Target, bovine retinol-binding protein 5: PPNLTGYYRFVSQKNLEDYLQALNVNMALRKIALLLKPDKEIDQRGNHMTVKTLSTFRNYVLEFEVGVEFEEDLRTVDGRKCQTIVTWEEEQLVCVQKGEVPNRGWRLWLEEEMLYQEVTARDAVCQCVFRKVK

Starting nanobody: QVQLQESGGGLVQPGGSLRLSCAASGFTFDDYIMSWVRQAPGEGREWVSSIEYRDGEAYYADSVKGRFTIARDNVKNTLYLLMDSLKSDDTAVYYCARDDFDTGETSWGQGTQVTVSS

A model of the two together, with the target as the first chain:
């Protein structure tokens, strides 16, 4: 599998507010989120991965083993918990977040120096782009 | 039991200033993000500003940045919005809001009318 280890600076997002609305995130938090430019920090050691989303507002740290289902606490995102599994599909790291919200998950992949993240919930699809800086 | 009571609205000339207040009760005020949201006639609600827990950071919509200041007094359990350089486009009912990010629910005040008219 690809090695995603690195530190990535925010470049852009599309449809983030639609994604947040699909999660029933309230107006204030949605508007705050649109003003944030979070960094990503990824540490990949074999199947053990830590994915950090870092901002001046809140940090979210996800630690998991690829292929092993775990309970994900998304309280700081939308007040929910999910049964989450992350697997490789070719060059993409694919996350399924099973719970109340259908079609919830994300994909991460690296193309040259750019990290792409596609997040989904219900019918909403948000694409975020980050640039590798370390 | 959550109560939010806005005050300080009124009629003001363009370029004028107003200070809105929101008295909060029925919850631990310090532990919540507090917001101002406004609604102009015939329009949807527009987020104006939010302030984080305790002594946290403030956030502003582009339309009010540089002209409005949000503040909280955690001793008096009161949220403020200092509005300077008011424009006719600022005419709206202004609502105080408490957002519970664990449940996703918002508690609203009754609103206070701000009218900017020459």
């Amino acid at each position: 599998p690809p090695n995603l280890t690195g530190y990535y600076r925010f470049v852009s997002q599309k449809n983030l507010e639609d994604y947040l609305q699909a999660l029933n995130v309230n107006m204030a938090l949605r508007k705050i989120a649109l003003l944030l430019k979070p960094d990503k920090e990824i540490d990949q050691r074999g199947n053990h991965m830590t994915v950090k989303t870092l901002s001046t507002f809140r940090n979210y740290v996800l630690e998991f083993e690829v292929g092993v289902e775990f309970e994900e606490d998304l309280r700081t995102v939308d007040g929910r918990k999910c049964q989450t599994i992350v697997t490789w599909e070719e060059e993409q790291l694919v996350c399924v977040q099973k719970g109340e919200v259908p079609n919830r998950g994300w994909r991460l992949w690296l193309e040259e120096e750019m990290l792409y993240q596609e997040v989904t919930a219900r019918d909403a699809v948000c694409q975020c782009v980050f640039r590798k800086v370390k | 039991q959550v109560q939010l009571q806005e005050s300080g609205g009124g009629l003001v000339q363009p370029g004028g200033s107003l200070r809105l207040s929101c008295a909060a009760s029925g919850f631990t005020f310090d532990d919540y993000i507090m917001s101002w949201v406004r609604q102009a006639p015939g329009e949807g609600r527009e987020w104006v500003s939010s302030i984080e827990y305790r002594d946290g950071e403030a956030y502003y919509a582009d339309s009010v940045k540089g002209r409005f200041t949000i503040a909280r007094d955690n001793v008096k359990n009161t949220l403020y919005l200092l509005m300077d350089s008011l424009k006719s486009d600022d005419t709206a009912v202004y609502y105080c809001a408490r957002d519970d990010f664990d449940t996703g629910e918002t508690s609203w005040g009754q609103g206070t009318q701000v009218t900017v008219s020459s």

The site comprised the target's Asn26 and the helix running from Met27 to Leu35, a loop bearing Phe57 and Arg58, and a segment around Arg75. In the starting binder, framework residues Val37 and Trp47 lay against the helix, CDR1 and CDR2 together covered target Ile32, Leu35 and Phe57, and CDR3 reached target Asn26, Leu29, Arg58 and Arg75. Residues are numbered sequentially along each chain, not by an antibody scheme.

All structures and binding effects were computed, and none was measured. Each round mutated the working design, meaning the best so far, and only predicted improvements were carried forward.

## Round 1: Asp99 and Asp102

Two CDR3 mutations were combined, Asp99 to Gln and Asp102 to Asn. Asp99 had hydrogen-bonded to target Asn26, and Asp102 had rested against target Arg75. With both engineered in, the target was predicted to find the binder a far looser partner. No reliable pose emerged. Two negative charges were removed together, so neither mutation could be blamed alone.

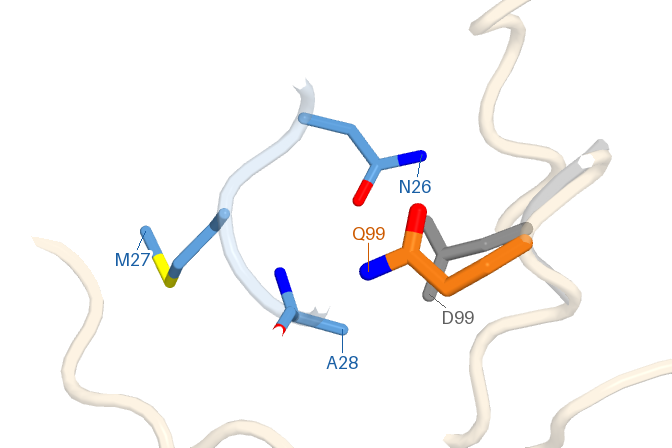
Asp99 to Gln overlaid on the earlier pose, with the old side chain gray, the new one orange and target Asn26, Met27 and Ala28 blue. Dashes in these pictures mark polar contacts in a single prediction; only those that persist from model to model count as bonds in the text.

## Round 2: Tyr59

The mutation Tyr59 to Leu replaced a CDR2 ring that lay against target Ile32, Leu35 and Phe57. Scoring suggested poorer binding, and the variant could not be placed with confidence. Leucine is also hydrophobic, but probably covered this patch less well than a broad, flat ring.

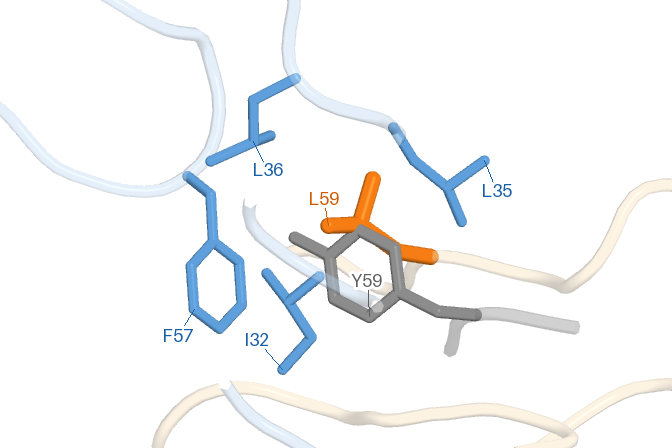
Tyr59 to Leu, with target Ile32, Leu35, Leu36 and Phe57.

## Round 3: Asp99 and Phe101

Asp99 to His was paired with Phe101 to Leu. The aspartate had hydrogen-bonded to target Asn26, while the phenylalanine had contacted target Leu29 and Arg58. The variant's predicted engagement with the target faded sharply. Its pose was uncertain, and this round alone could not separate the two mutations.

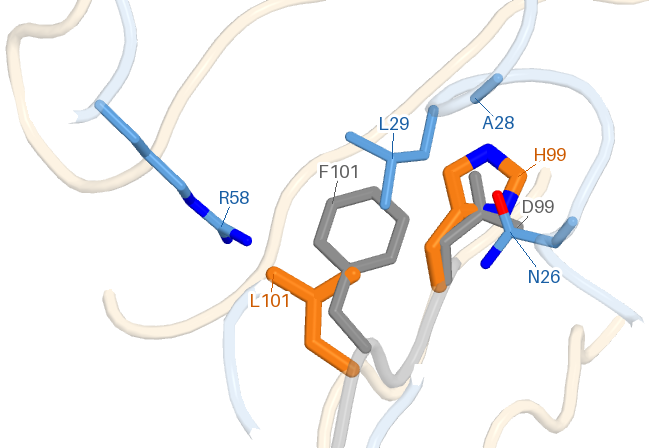
Phe101 to Leu and Asp99 to His overlaid on the earlier pose, with target Asn26, Ala28, Leu29 and Arg58.

## Round 4: Phe101

Phe101 to Leu was made alone, replacing the ring that met target Leu29 and Arg58. The target was predicted to find this binder a tighter partner, and it became the working design. Leu101 kept both contacts, perhaps fitting between them more easily, although binder Val37 and Asp99 lost their packing against target Met27 and Asn26, respectively. The result implicated His99 in the previous round's decline.

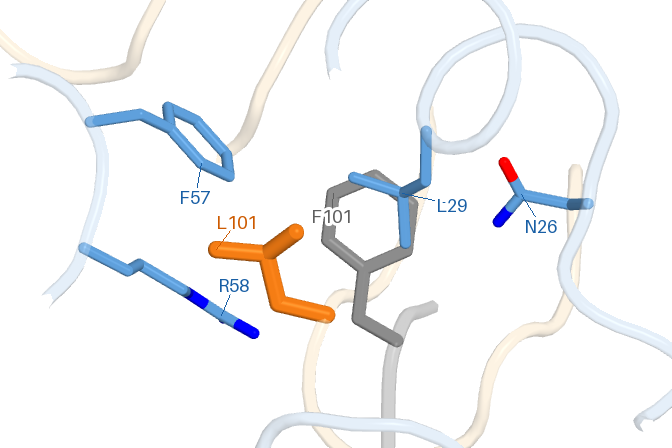
Phe101 to Leu, with target Asn26, Leu29, Phe57 and Arg58.

## Round 5: Asp99

Asp99 to Ile altered a residue that now only grazed target Asn26 and Ala28. Scoring suggested much poorer binding, with no dependable pose. A branched hydrocarbon cannot accept hydrogen bonds and may have suited the space beside target Asn26 less than a short carboxylate did.

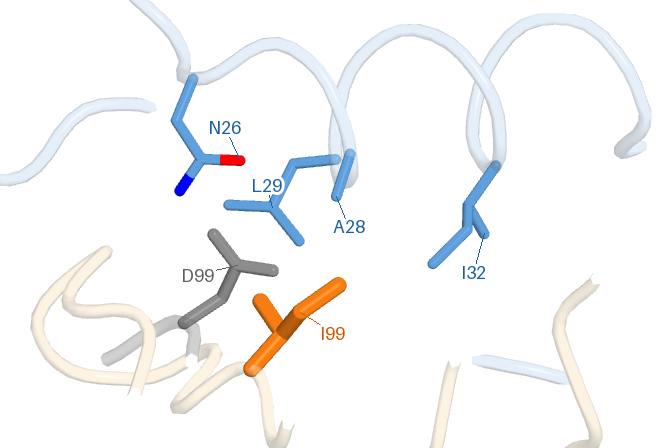
Asp99 to Ile, with target Asn26, Ala28, Leu29 and Ile32.

## Round 6: Gly104

Gly104 to Ser added a side chain where the CDR3 backbone had hydrogen-bonded to target Asn26. Predicted engagement remained about steady, and the mutation was not kept. Ser104 brushed target Asn24, Val25 and Asn26, while binder Val37 and Asp99 regained their packing on target Met27 and Asn26. These gains may have merely offset the loss of the backbone bond.

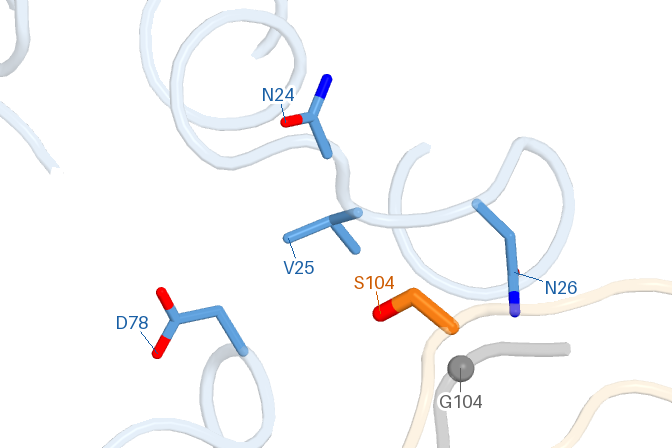
Gly104 to Ser, with target Asn24, Val25, Asn26 and Asp78.

## Round 7: Tyr59

Tyr59 to Ile removed the ring that, in the working design, covered target Ile32 and Leu35. The target was expected to find this variant a much looser partner, and no clear binding mode was obtained. As with leucine, hydrophobicity alone appeared insufficient to replace tyrosine.

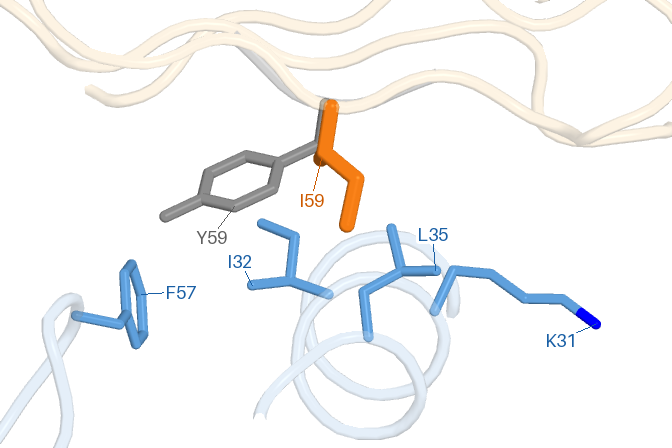
Tyr59 to Ile overlaid on the earlier pose, with target Lys31, Ile32, Leu35 and Phe57.

## Round 8: Ser50

Ser50 to Lys lengthened a small CDR2 residue that sat against target Ile32. Scoring pointed to far poorer binding. The pose was unresolved, but a long, charged chain would plausibly be both crowded and poorly solvated against this nonpolar surface.

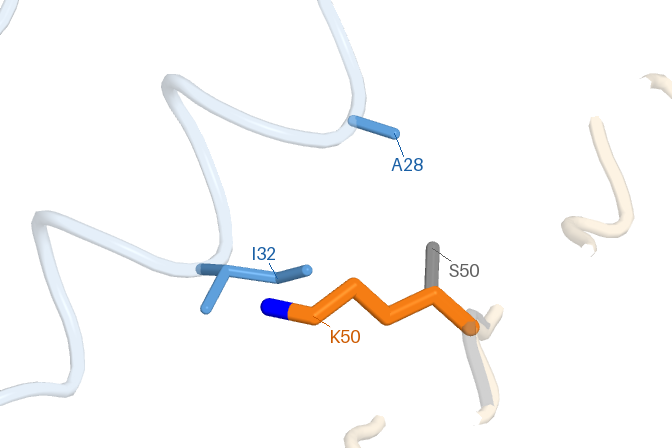
Ser50 to Lys overlaid on the earlier pose, with target Ala28 and Ile32.

## Round 9: Ile33

Ile33 to Thr changed the CDR1 residue that leaned on target Phe57. Modelled engagement with the target faded. Thr33 made no consistent target contact, probably because its shorter, more polar side chain offered too little hydrocarbon to reach the ring.

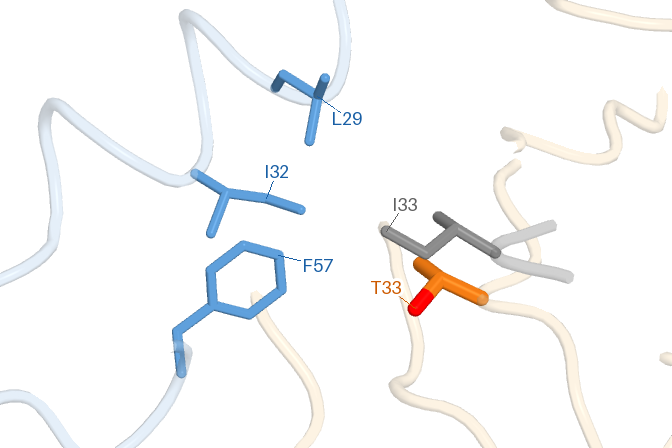
Ile33 to Thr, with target Leu29, Ile32 and Phe57.

## Round 10: Thr106

Thr106 to Arg replaced a CDR3 residue in marginal contact with target Asn26. The resulting binder was predicted to be a far looser partner and had no well-defined pose. The light original contact did not explain so large a drop, though arginine may have been too bulky near the start of the target helix.

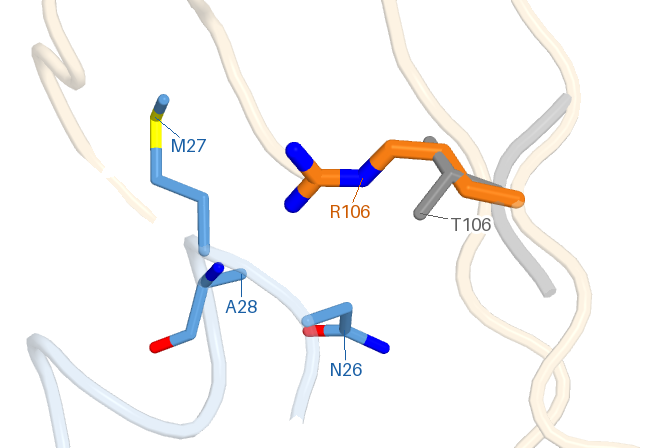
Thr106 to Arg overlaid on the earlier pose, with target Asn26, Met27 and Ala28.

## Round 11: Ser50 and Thr106

Ser50 to Ile was combined with Thr106 to Asn. The serine had abutted target Ile32, and the threonine had skimmed target Asn26. Scoring suggested much poorer binding, without a reliable pose. Limited room at position 50 would fit both this result and the lysine variant, but Asn106 could also have been responsible.

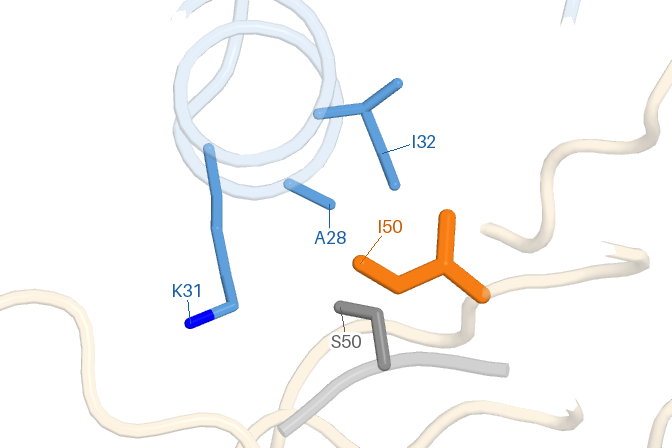
Ser50 to Ile, with target Ala28, Lys31 and Ile32.

## Round 12: Tyr59

Tyr59 to Arg put a charged side chain in place of the ring contacting target Ile32 and Leu35. Predicted engagement fell steeply, and the binder's placement was uncertain. Arginine has length and a planar tip, but it probably could not reproduce an aromatic face against two aliphatic residues.

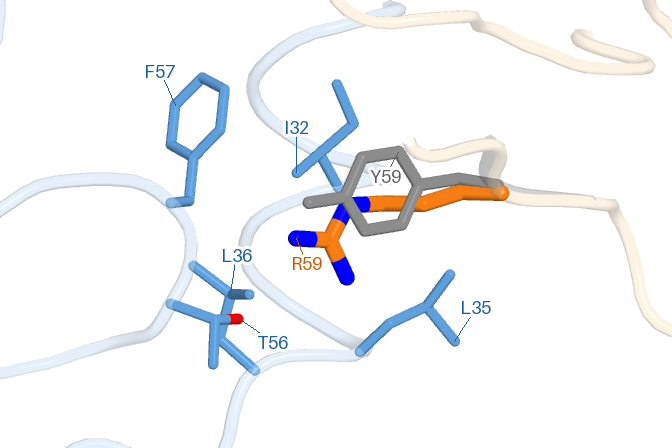
Tyr59 to Arg overlaid on the earlier pose, with target Ile32, Leu35 and Phe57.

## Round 13: Tyr59 and Leu101

Tyr59 to Ile was joined by Leu101 to Trp. Tyr59 had covered target Ile32 and Leu35, and Leu101 had met target Leu29 and Arg58. The target was predicted to find this binder a far looser partner, and no credible pose resulted. Ile59 alone had already caused a large predicted loss, so the effect of tryptophan remained unknown.

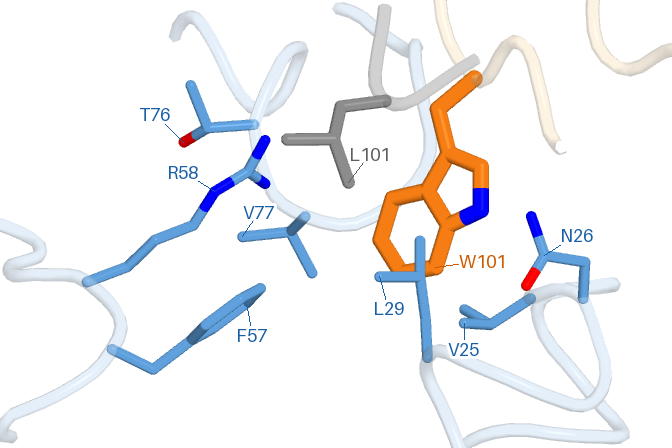
Leu101 to Trp overlaid on the earlier pose, with target Leu29, Phe57, Arg58 and Val77.

## Round 14: Asp99 and Leu101

Asp99 to Ile accompanied Leu101 to Tyr. Asp99 had lightly touched target Asn26 and Ala28, while Leu101 had lain against target Leu29 and Arg58. Scoring indicated far poorer binding, and the contacts could not be established. Ile99 could account for this by itself, leaving no separate verdict on tyrosine.

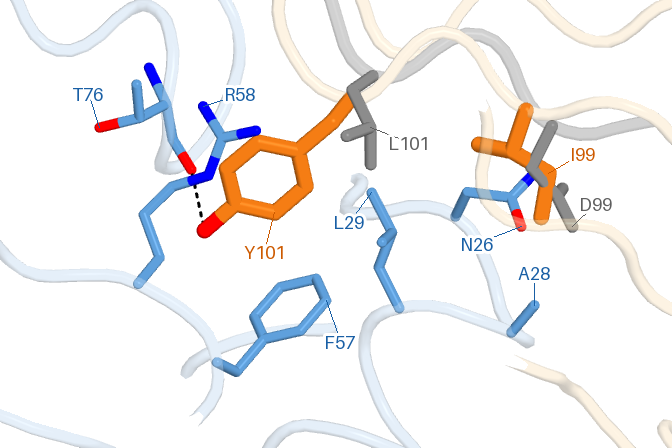
Leu101 to Tyr and Asp99 to Ile, with target Asn26, Ala28, Leu29 and Arg58.

## Round 15: Tyr59 and Asp102

Tyr59 to Met was made with Asp102 to Glu. The tyrosine had rested on target Ile32 and Leu35, and the aspartate had just reached target Arg75 and Gly79. Computed engagement faded markedly, leaving no trustworthy pose. Loss of the ring was the likelier cause given the earlier variants, although Glu102 was never tested alone.

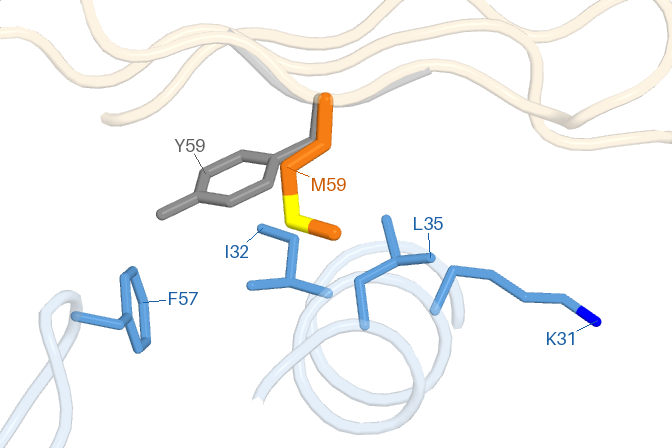
Tyr59 to Met overlaid on the earlier pose, with target Lys31, Ile32, Leu35 and Phe57.

## Round 16: Glu57 and Gly104

Glu57 to Arg in CDR2 was combined with Gly104 to His in CDR3. Glu57 had lacked any stable target contact, and the Gly104 backbone had hydrogen-bonded to target Asn26. The target was predicted to find this binder a tighter partner, and both mutations entered the working design.

Binder Arg57 lay against target Thr56. His104 contacted target Val25 and Asp78 and hydrogen-bonded to the backbone of target Val77. Both residues appeared to extend the interface, so the gain could not be assigned to either alone.

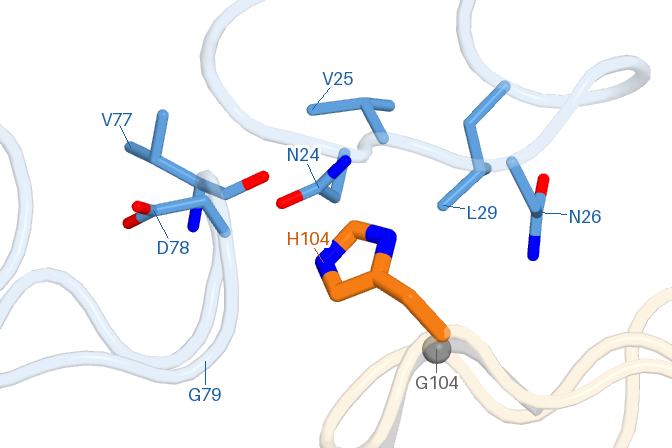
Gly104 to His, with target Val25, Asn26, Val77 and Asp78.

## Round 17: Asp55

Asp55 to Thr neutralized a CDR2 residue with no persistent target contact. Scoring suggested much better binding, and the mutation was kept.

Thr55 made no lasting contact either, but the interface shifted elsewhere. Binder Asp31 formed a salt bridge with target Arg58. His104 gained one hydrogen bond from its own backbone to target Asn26 and another to the backbone of target Arg75, while losing its packing on target Val25. The effect was presumably indirect, perhaps through loop conformation or local charge.

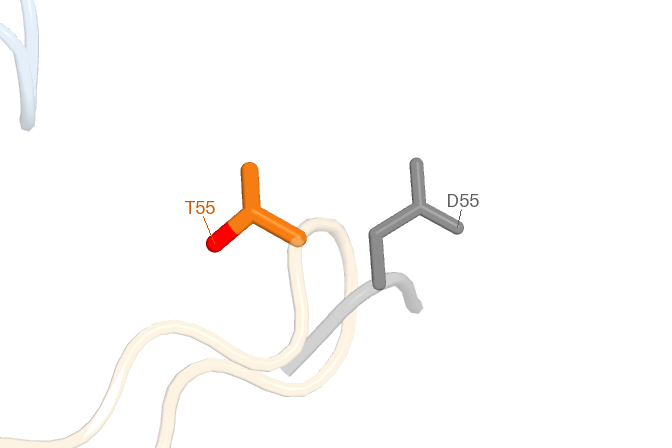
Asp55 to Thr, with no target residue near enough to be drawn.

## The final design

The best design carried Asp55 to Thr, Glu57 to Arg, Phe101 to Leu and Gly104 to His. Its predicted binding was far better than that of the start, and its interface was modelled with confidence.

Final nanobody: QVQLQESGGGLVQPGGSLRLSCAASGFTFDDYIMSWVRQAPGEGREWVSSIEYRTGRAYYADSVKGRFTIARDNVKNTLYLLMDSLKSDDTAVYYCARDDLDTHETSWGQGTQVTVSS

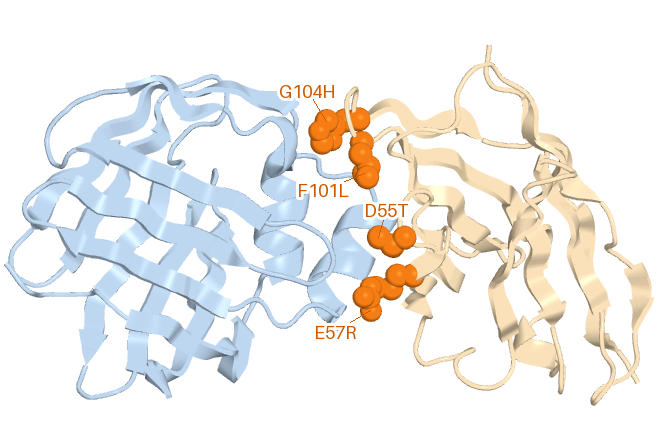
The whole final complex, with the target pale blue, the binder pale orange and side chains that differ from the start as orange spheres.

The predictions favored hydrophobic coverage of the target helix and the neighbouring loop. Binder Ile33 met target Leu29, Ile32 and Phe57, aromatic Tyr59 covered target Ile32 and Leu35, and small Ser50 fitted against target Ile32. Leucine was preferred to phenylalanine at binder position 101, beside target Leu29 and Arg58. Binder Val37 and Trp47 on the helix, and Glu52 on target Phe57, also made contact but were never varied.

Polar contacts completed the modelled interface. Binder Asp99, Thr106 and the His104 backbone hydrogen-bonded to target Asn26, His104 also bonded to the backbone of target Arg75 and Gly79, and binder Asp31 paired with target Arg58. The predictions favored Arg57 and His104 as a pair, and threonine over aspartate at binder position 55. They disfavored a nonaromatic residue at 59, threonine at 33, isoleucine at 99, and long, positively charged side chains at 50 or 106.